The target is bacterial aspartyl/glutamyl-tRNA amidotransferase subunit B.

Target sequence: MPEAKLKRFQDEFSLSEYDAEILTREKSMADYFENALIDGEEFGTSAKQIANYIINKKPNIEEILPSQLIQNIVKTSRVSDVDETKLNEVIDKVISENPKAVEDYKKGKENVIMFLVGQIMRQFPEKIDSGKVKAVLTAKLK

Starting minibinder: QALLESASMRELREAFMAFARRQAERDGLTEAEADLYYGNGDPEMFRLYLEFQPEGIEAELRRLRQ

Folding the sequences together gives this model.
């Protein structure tokens, strides 16, 4: 069964033989990895990202749920540098294109800021720092 | 935030949906506005709210587990 799971991990998840061997060495780790894959689908986290994180960080899988692992991966994911001028231009554009949402935010519907952040993030083909986007956007709206 | 760390992704998503519904009612949003502002199942919006509103989601998770 370990050999079948090893090959499946390589074929199905496009993992290297090295990574697949480590993850299939014990049933508890293999099960943990598969559960993390399920949780990662909602966040667009790849099997390779999950495998690399487990192998490099060696999390205590008895204490850290797969959902927490995915959250940690997303939180520490590499982000692309963004040109400050480009970021400001996109933020100004999104503000101008969404006057209703801006008005709602200013009236105290604070969660609307997250919709605007999402609109801004979508204008970049690569992941950028969402905390920075939110900070700049918040400053521009007050 | 220990409760968020103990929850499955399904539980977290259920808590987020409850959070979104409660906040939309509080703000008097139409269903169309709520769907737009909270993403209507969009994983990117779920991720953003989990990152920036963990306390609100944790409160809903606590309610769901009672």

All structures and effects on binding here are predictions, not measurements, and they may be mistaken.

## Round 1: position 47

Q: Binder R47, in helix 4, rests against target F43 and V74. What does R to E at position 47 do?

A: The variant is predicted to bind worse, so the starting design remains the incumbent. E47 has no stable partner, and binder A7 and M9 lose contacts, although binder E44 gains a salt bridge to target R122. A shorter, acidic side chain probably suits this nonpolar patch poorly.

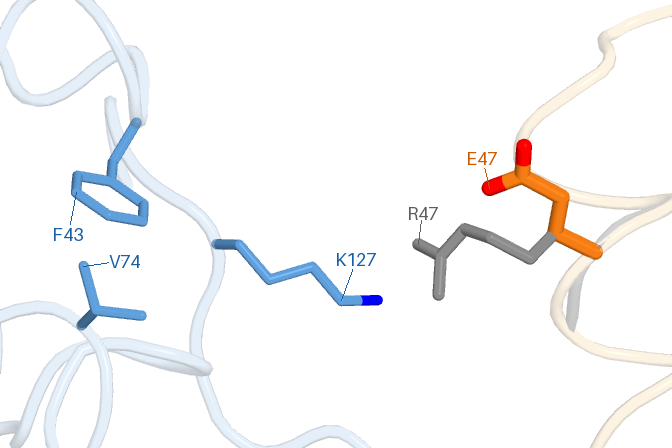
R to E at position 47, with the old side chain gray, the new one orange, and target F43, V74 and K127 blue. Each close-up shows one of several predicted models, with close polar atoms joined by dashes; the text goes by what most predictions agree on, which may be fewer bonds.

## Round 2: position 13

Q: Binder R13, in helix 2, lies against target E42 and forms a salt bridge with it. How does R to W at position 13 fare?

A: The mutation is predicted to destabilize the complex and is dropped. W13 makes no lasting contact, and the missing charge pair is the likely cost.

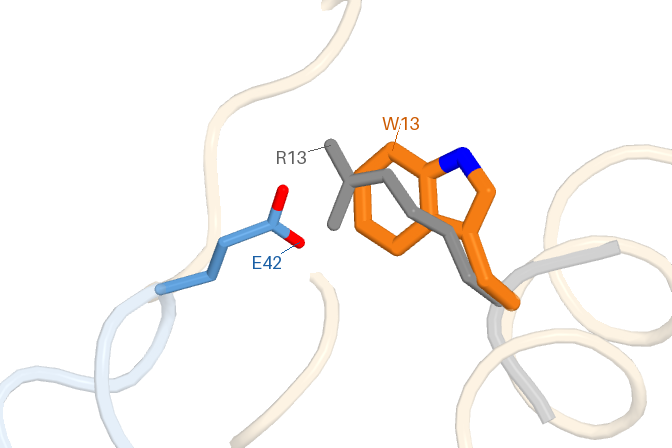
R to W at position 13, with target E42.

## Round 3: position 27

Q: Binder D27, in helix 2, sits against target K109. What follows from D to Y at position 27?

A: A much weaker binder is expected, and the incumbent stays. Y27 only grazes target G108, K109 and N111. A small acid may complement the lysine better than a bulky neutral ring does.

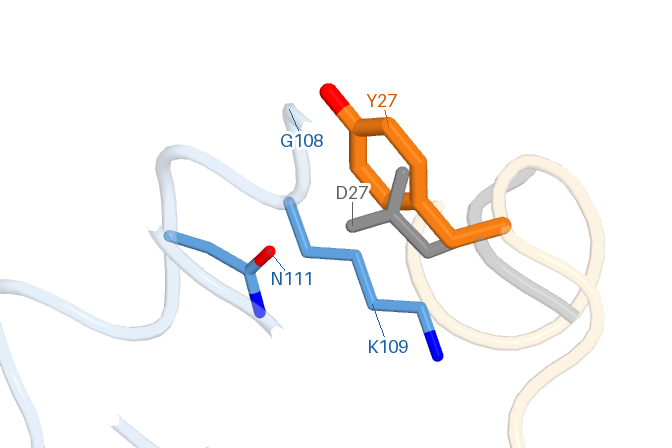
D to Y at position 27, with target G108, K109 and N111.

## Round 4: position 37

Q: Binder Y37, in helix 3, nestles among target A101, D104, V112 and F115 and hydrogen-bonds to D104. What about Y to E at position 37?

A: This is predicted to be highly deleterious and is discarded. The binder can no longer be placed reliably on the target. Losing the ring and its hydroxyl probably removes an anchor, and target D104 may also repel the new acid.

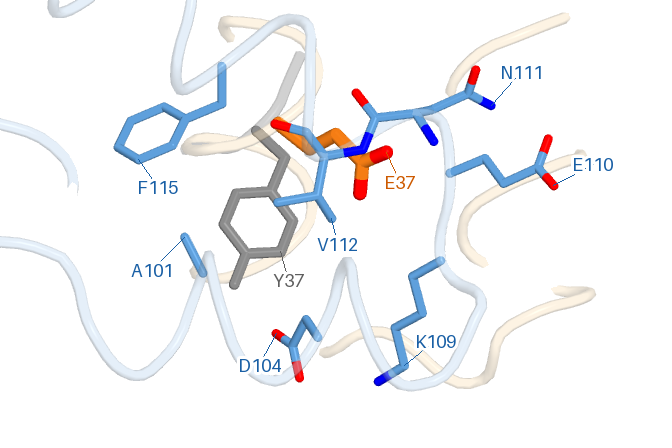
Y to E at position 37, overlaid on the incumbent's pose, with target A101, D104, V112 and F115.

## Round 5: position 4

Q: Binder L4, in helix 1, only brushes target Q71. Does L to M at position 4 matter?

A: It is predicted to be neutral, so leucine stays. M4 skims target Q68 and Q71, suggesting that both side chains are too peripheral to contribute much.

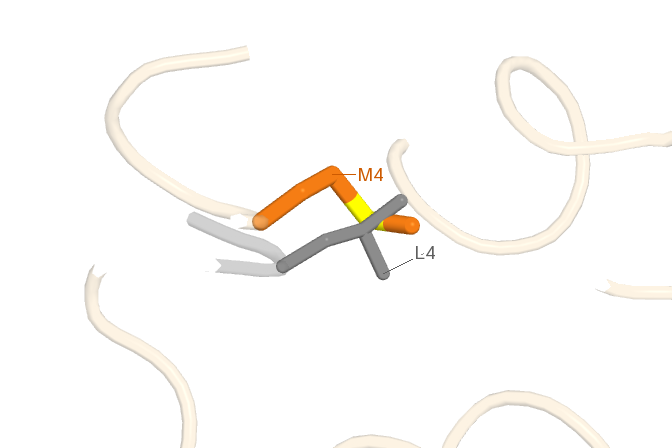
L to M at position 4, with no target residue near enough to draw.

## Round 6: position 46

Q: Binder F46, in helix 4, leans on target F43. What comes of F to W at position 46?

A: The variant is expected to be a weaker binder and is set aside. W46 touches both E42 and F43 of the target, but binder M9 loses target I70. The larger ring may disturb the neighboring packing.

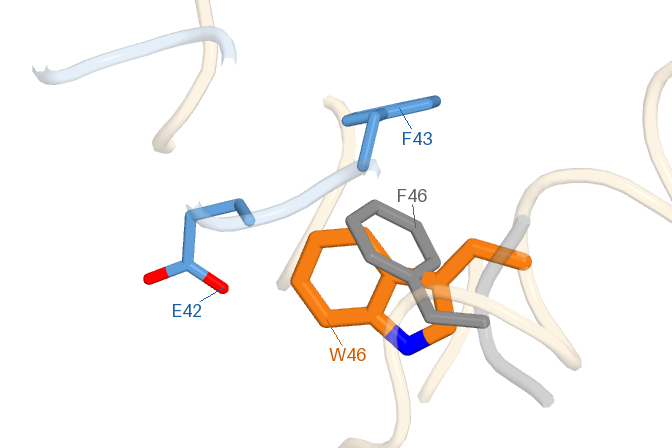
F to W at position 46, with target E42 and F43.

## Round 7: position 29

Q: Binder L29, in the loop between helices 2 and 3, contacts target K109. How does L to M at position 29 fare?

A: It is predicted to stabilize the complex, and M29 joins the incumbent. The methionine has only glancing contact with target K109 and V112. Its flexibility might suit the loop, but the contacts do not explain the gain.

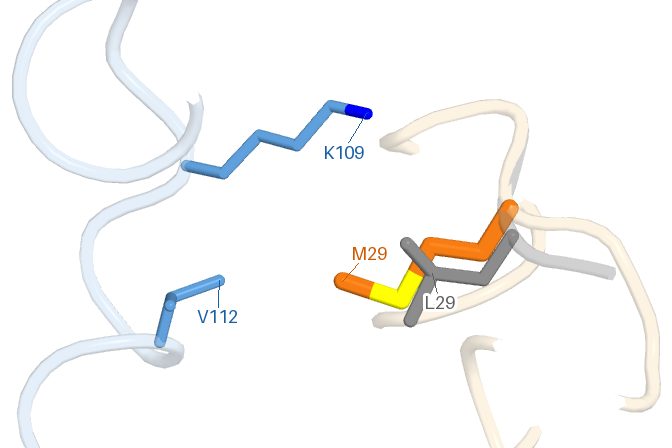
L to M at position 29, with target K109 and V112.

## Round 8: position 19

Q: Binder F19, in helix 2, scarcely reaches target N111. What does F to R at position 19 do?

A: The variant is predicted to bind far worse and is rejected. R19 finds no stable partner and the binder shifts: its E5, A7 and M9 lose target Q68, S67 and F43, respectively, while its F52 picks up target V117. The phenylalanine may support the binder's own shape.

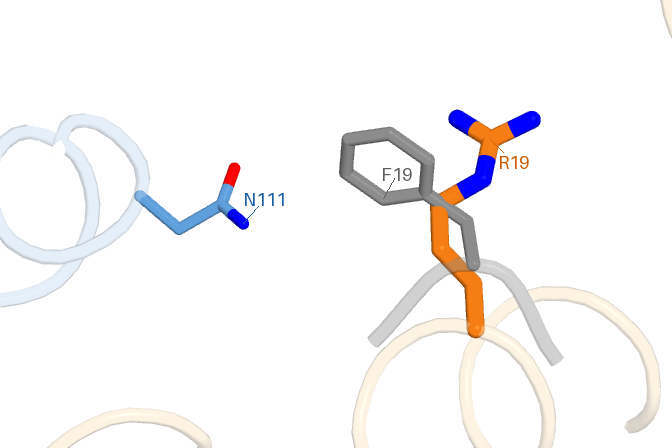
F to R at position 19, with target N111.

## Round 9: position 9

Q: Binder M9, in helix 2, fits against target D39, F43, S67 and I70. What happens with M to H at position 9?

A: The mutation is predicted to be deleterious, so methionine stays. H9 keeps target D39 and hydrogen-bonds to target E42, but gives up the other contacts. The polar bond apparently cannot replace flexible, nonpolar packing.

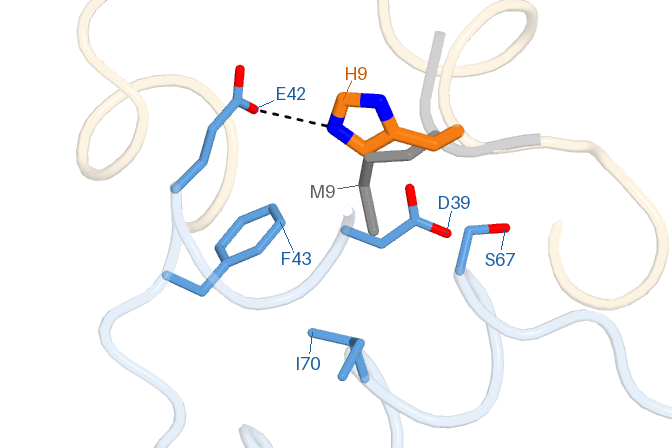
M to H at position 9, with target D39, E42, F43, S67 and I70.

## Round 10: position 47

Q: In the incumbent, binder R47 touches target F43 and lies near the similarly charged target K127. What about R to Y at position 47?

A: A weaker binder is expected, and the incumbent holds. Y47 meets target F43 and V74, while binder P43 loses target E42. The rigid ring may fit awkwardly enough to outweigh any relief of charge repulsion.

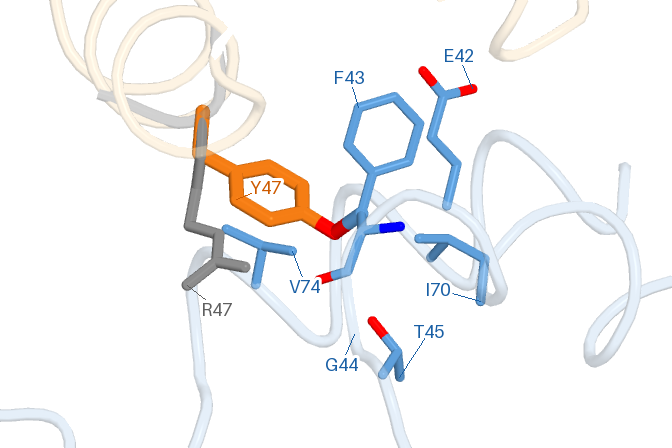
R to Y at position 47, with target E42, F43 and V74.

## Round 11: position 49

Q: Binder Y49, in helix 4, lies against target N111 and M114 and hydrogen-bonds to the N111 backbone. What follows from Y to F at position 49?

A: The variant is predicted to bind better and becomes the incumbent, carrying M29 and F49. The ring keeps both partners without the hydrogen bond, and binder P43 loses target E42. The contacts alone do not explain the gain; perhaps burying the hydroxyl costs more than its bond repays.

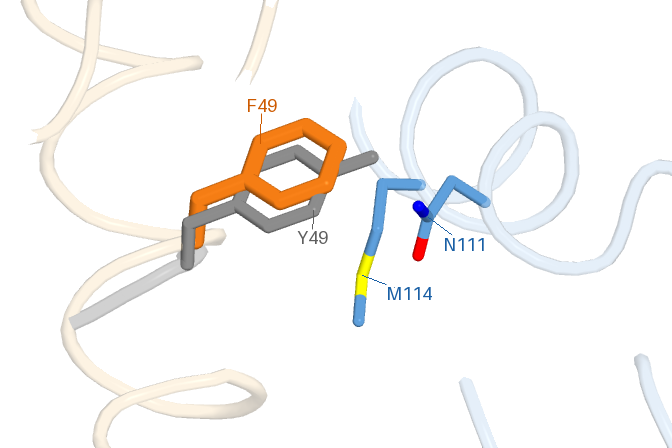
Y to F at position 49, with target N111 and M114.

## Round 12: position 38

Q: Binder Y38, in helix 3, touches and hydrogen-bonds to target N111. How does Y to Q at position 38 fare?

A: It is predicted to destabilize the complex severely and is dropped. Q38 has no persistent contact, although binder Q23 now presses on target N111, and binder M29 and E33 engage target K109. Glutamine can form hydrogen bonds, but probably lacks the reach and flat surface needed here.

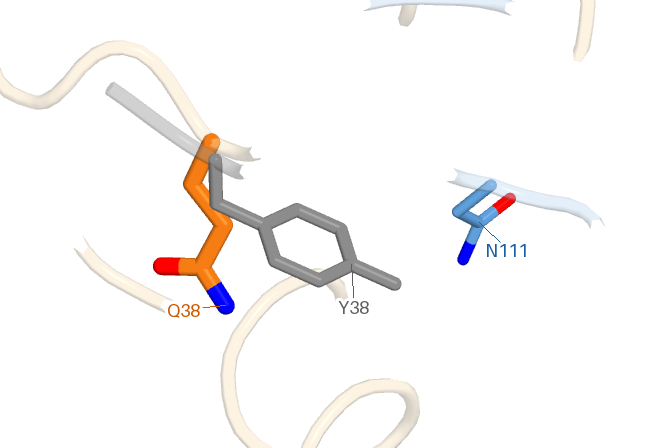
Y to Q at position 38, with target N111.

## Round 13: position 50

Q: Binder L50, in helix 4, contacts target F43 and Q71. What does L to S at position 50 do?

A: The variant is predicted to bind worse, so leucine remains. S50 holds neither partner, and binder A7 loses its backbone hydrogen bond to target S67, though binder M29 gains target K109. Serine is probably too small and polar to fill the space.

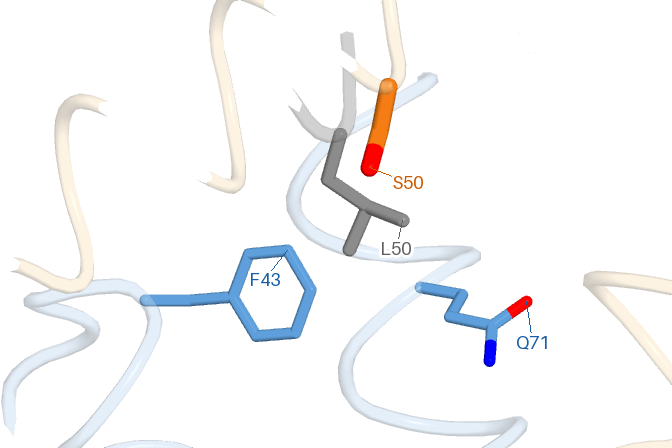
L to S at position 50, with target F43 and Q71.

## Round 14: position 37

Q: Binder Y37 still touches target A101, D104, V112 and F115, with its hydrogen bond to D104. What comes of Y to V at position 37?

A: The result is expected to be a far weaker binder and is not kept. Its placement on the target is uncertain. Valine is nonpolar, but probably too short to span the site, and its side chain cannot hydrogen-bond.

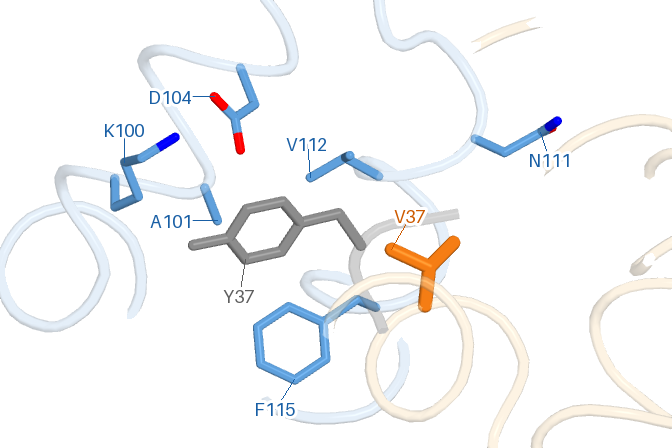
Y to V at position 37, overlaid on the incumbent's pose, with target A101, D104, V112 and F115.

## Round 15: position 37

Q: With binder Y37 making those same contacts, what about Y to L at position 37?

A: The mutation is predicted to be strongly deleterious, and tyrosine stays. Again no dependable binding arrangement emerges. Together, glutamate, valine and leucine suggest that the site needs the aromatic ring, the hydroxyl or both.

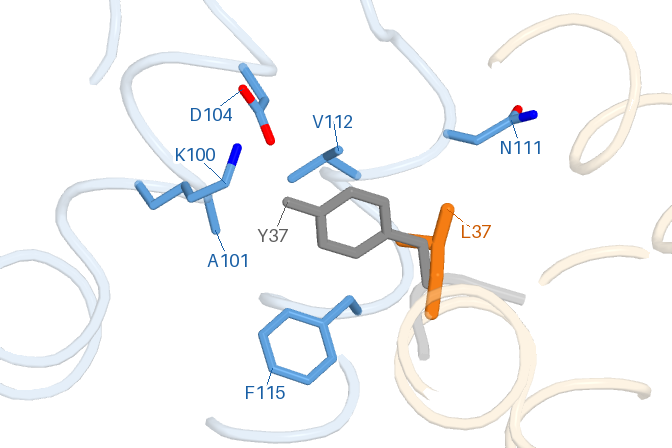
Y to L at position 37, overlaid on the incumbent's pose, with target A101, D104, V112 and F115.

## Round 16: position 47

Q: Binder R47 now rests on target F43 alone. What happens with R to M at position 47?

A: It is predicted to be beneficial, and M47 joins M29 and F49 in the incumbent. M47 reaches target F43, Q71 and V74. Binder P43 gains target E42 and F43, and binder F19 gains target N111, while binder Q23 loses its hydrogen bond to N111 and binder L50 leaves F43. A flexible, uncharged chain probably follows this largely nonpolar surface better than a charged one or a rigid ring.

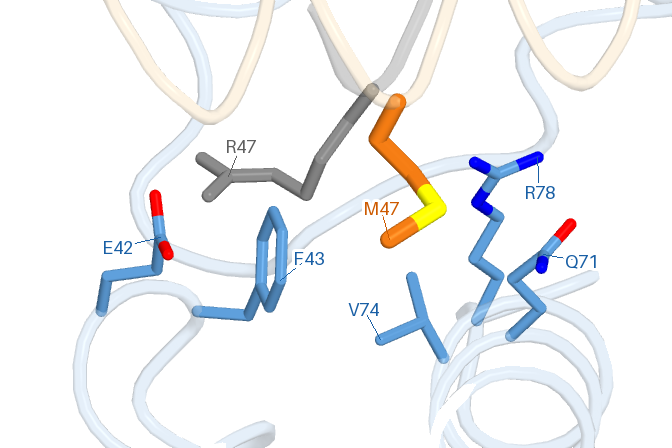
R to M at position 47, with target F43, Q71 and V74.

## Round 17: position 51

Q: Binder E51, in helix 4, forms a salt bridge with target R78 and a hydrogen bond with target S130. How does E to L at position 51 fare?

A: The variant is predicted to bind much worse and is discarded. L51 settles against target K75 instead. Binder E44 loses its salt bridge to target K127 and binder M47 loses target Q71, though binder Q23 regains its bond to target N111. The new packing apparently cannot replace the acid's polar interactions.

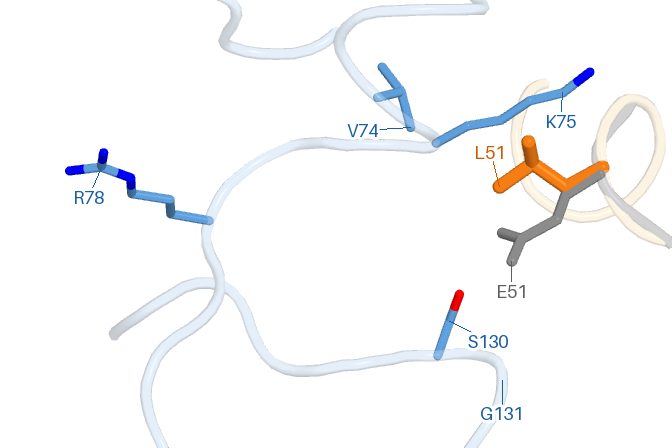
E to L at position 51, with target K75, R78 and S130.

## Round 18: position 23

Q: Binder Q23, in helix 2, now only grazes target N111. What follows from Q to R at position 23?

A: It is predicted to be neutral, leaving the incumbent in place. R23 brushes target E110 and N111, and binder R26 gains a salt bridge to E110. That bridge may be too exposed to water to add much.

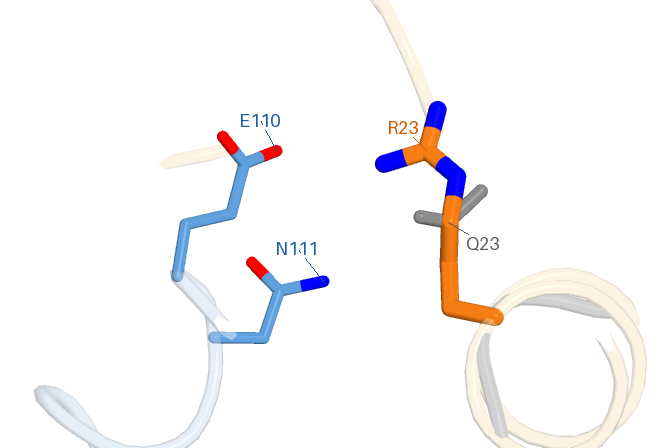
Q to R at position 23, with target E110 and N111.

## Round 19: position 23

Q: Given the light contact between binder Q23 and target N111, what does Q to N at position 23 do?

A: The variant is predicted to bind about as well, and glutamine stays. N23 also just skims N111, while binder D27 gains a backbone hydrogen bond to target K109. The position seems to tolerate different polar side chains.

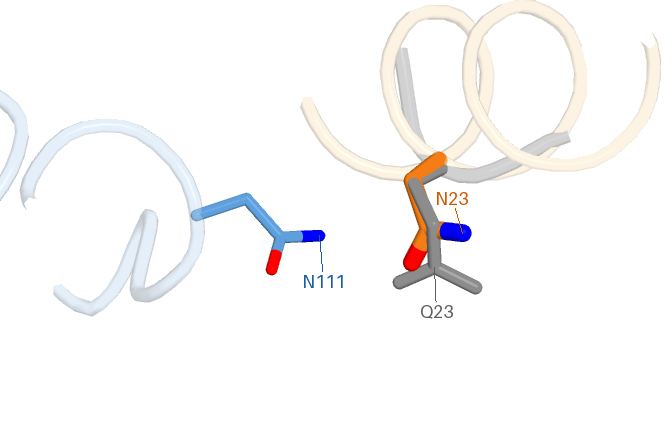
Q to N at position 23, with target N111.

## The resulting design

The best design overall combines L to M at position 29, R to M at position 47 and Y to F at position 49. It is expected to be a much stronger binder than the starting design.

Final sequence: QALLESASMRELREAFMAFARRQAERDGMTEAEADLYYGNGDPEMFMLFLEFQPEGIEAELRRLRQ

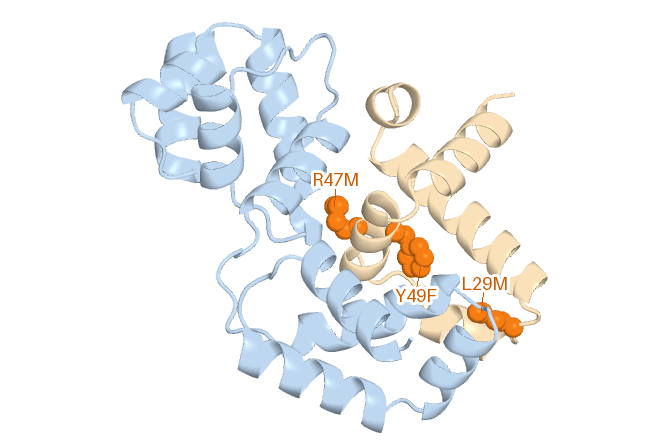
The final complex, with the target pale blue, the binder pale orange, and the side chains changed from the start as orange spheres.

## What this target wants from a binder

The predictions favor tyrosines at binder positions 37 and 38, where they combine packing with hydrogen bonds to target D104 and N111. They also favor an acid at 51 facing target R78 and S130, a small acid at 27 beside target K109, and a positive charge at 13 for target E42.

Around target F43, they favor well-fitting nonpolar side chains on the binder: methionine at 9 and 47, phenylalanine at 46 and leucine at 50. Phenylalanine is preferred to tyrosine at 49, against target N111 and M114. Binder F19 and M29 matter more than their sparse contacts suggest, whereas positions 4 and 23 tolerate the mutations tried.

The predictions argue against extra bulk at 27 or 46, a charge or a rigid ring at 47, polar replacements at 9, 19 or 50, and trading the salt bridges at 13 and 51 for hydrophobic side chains.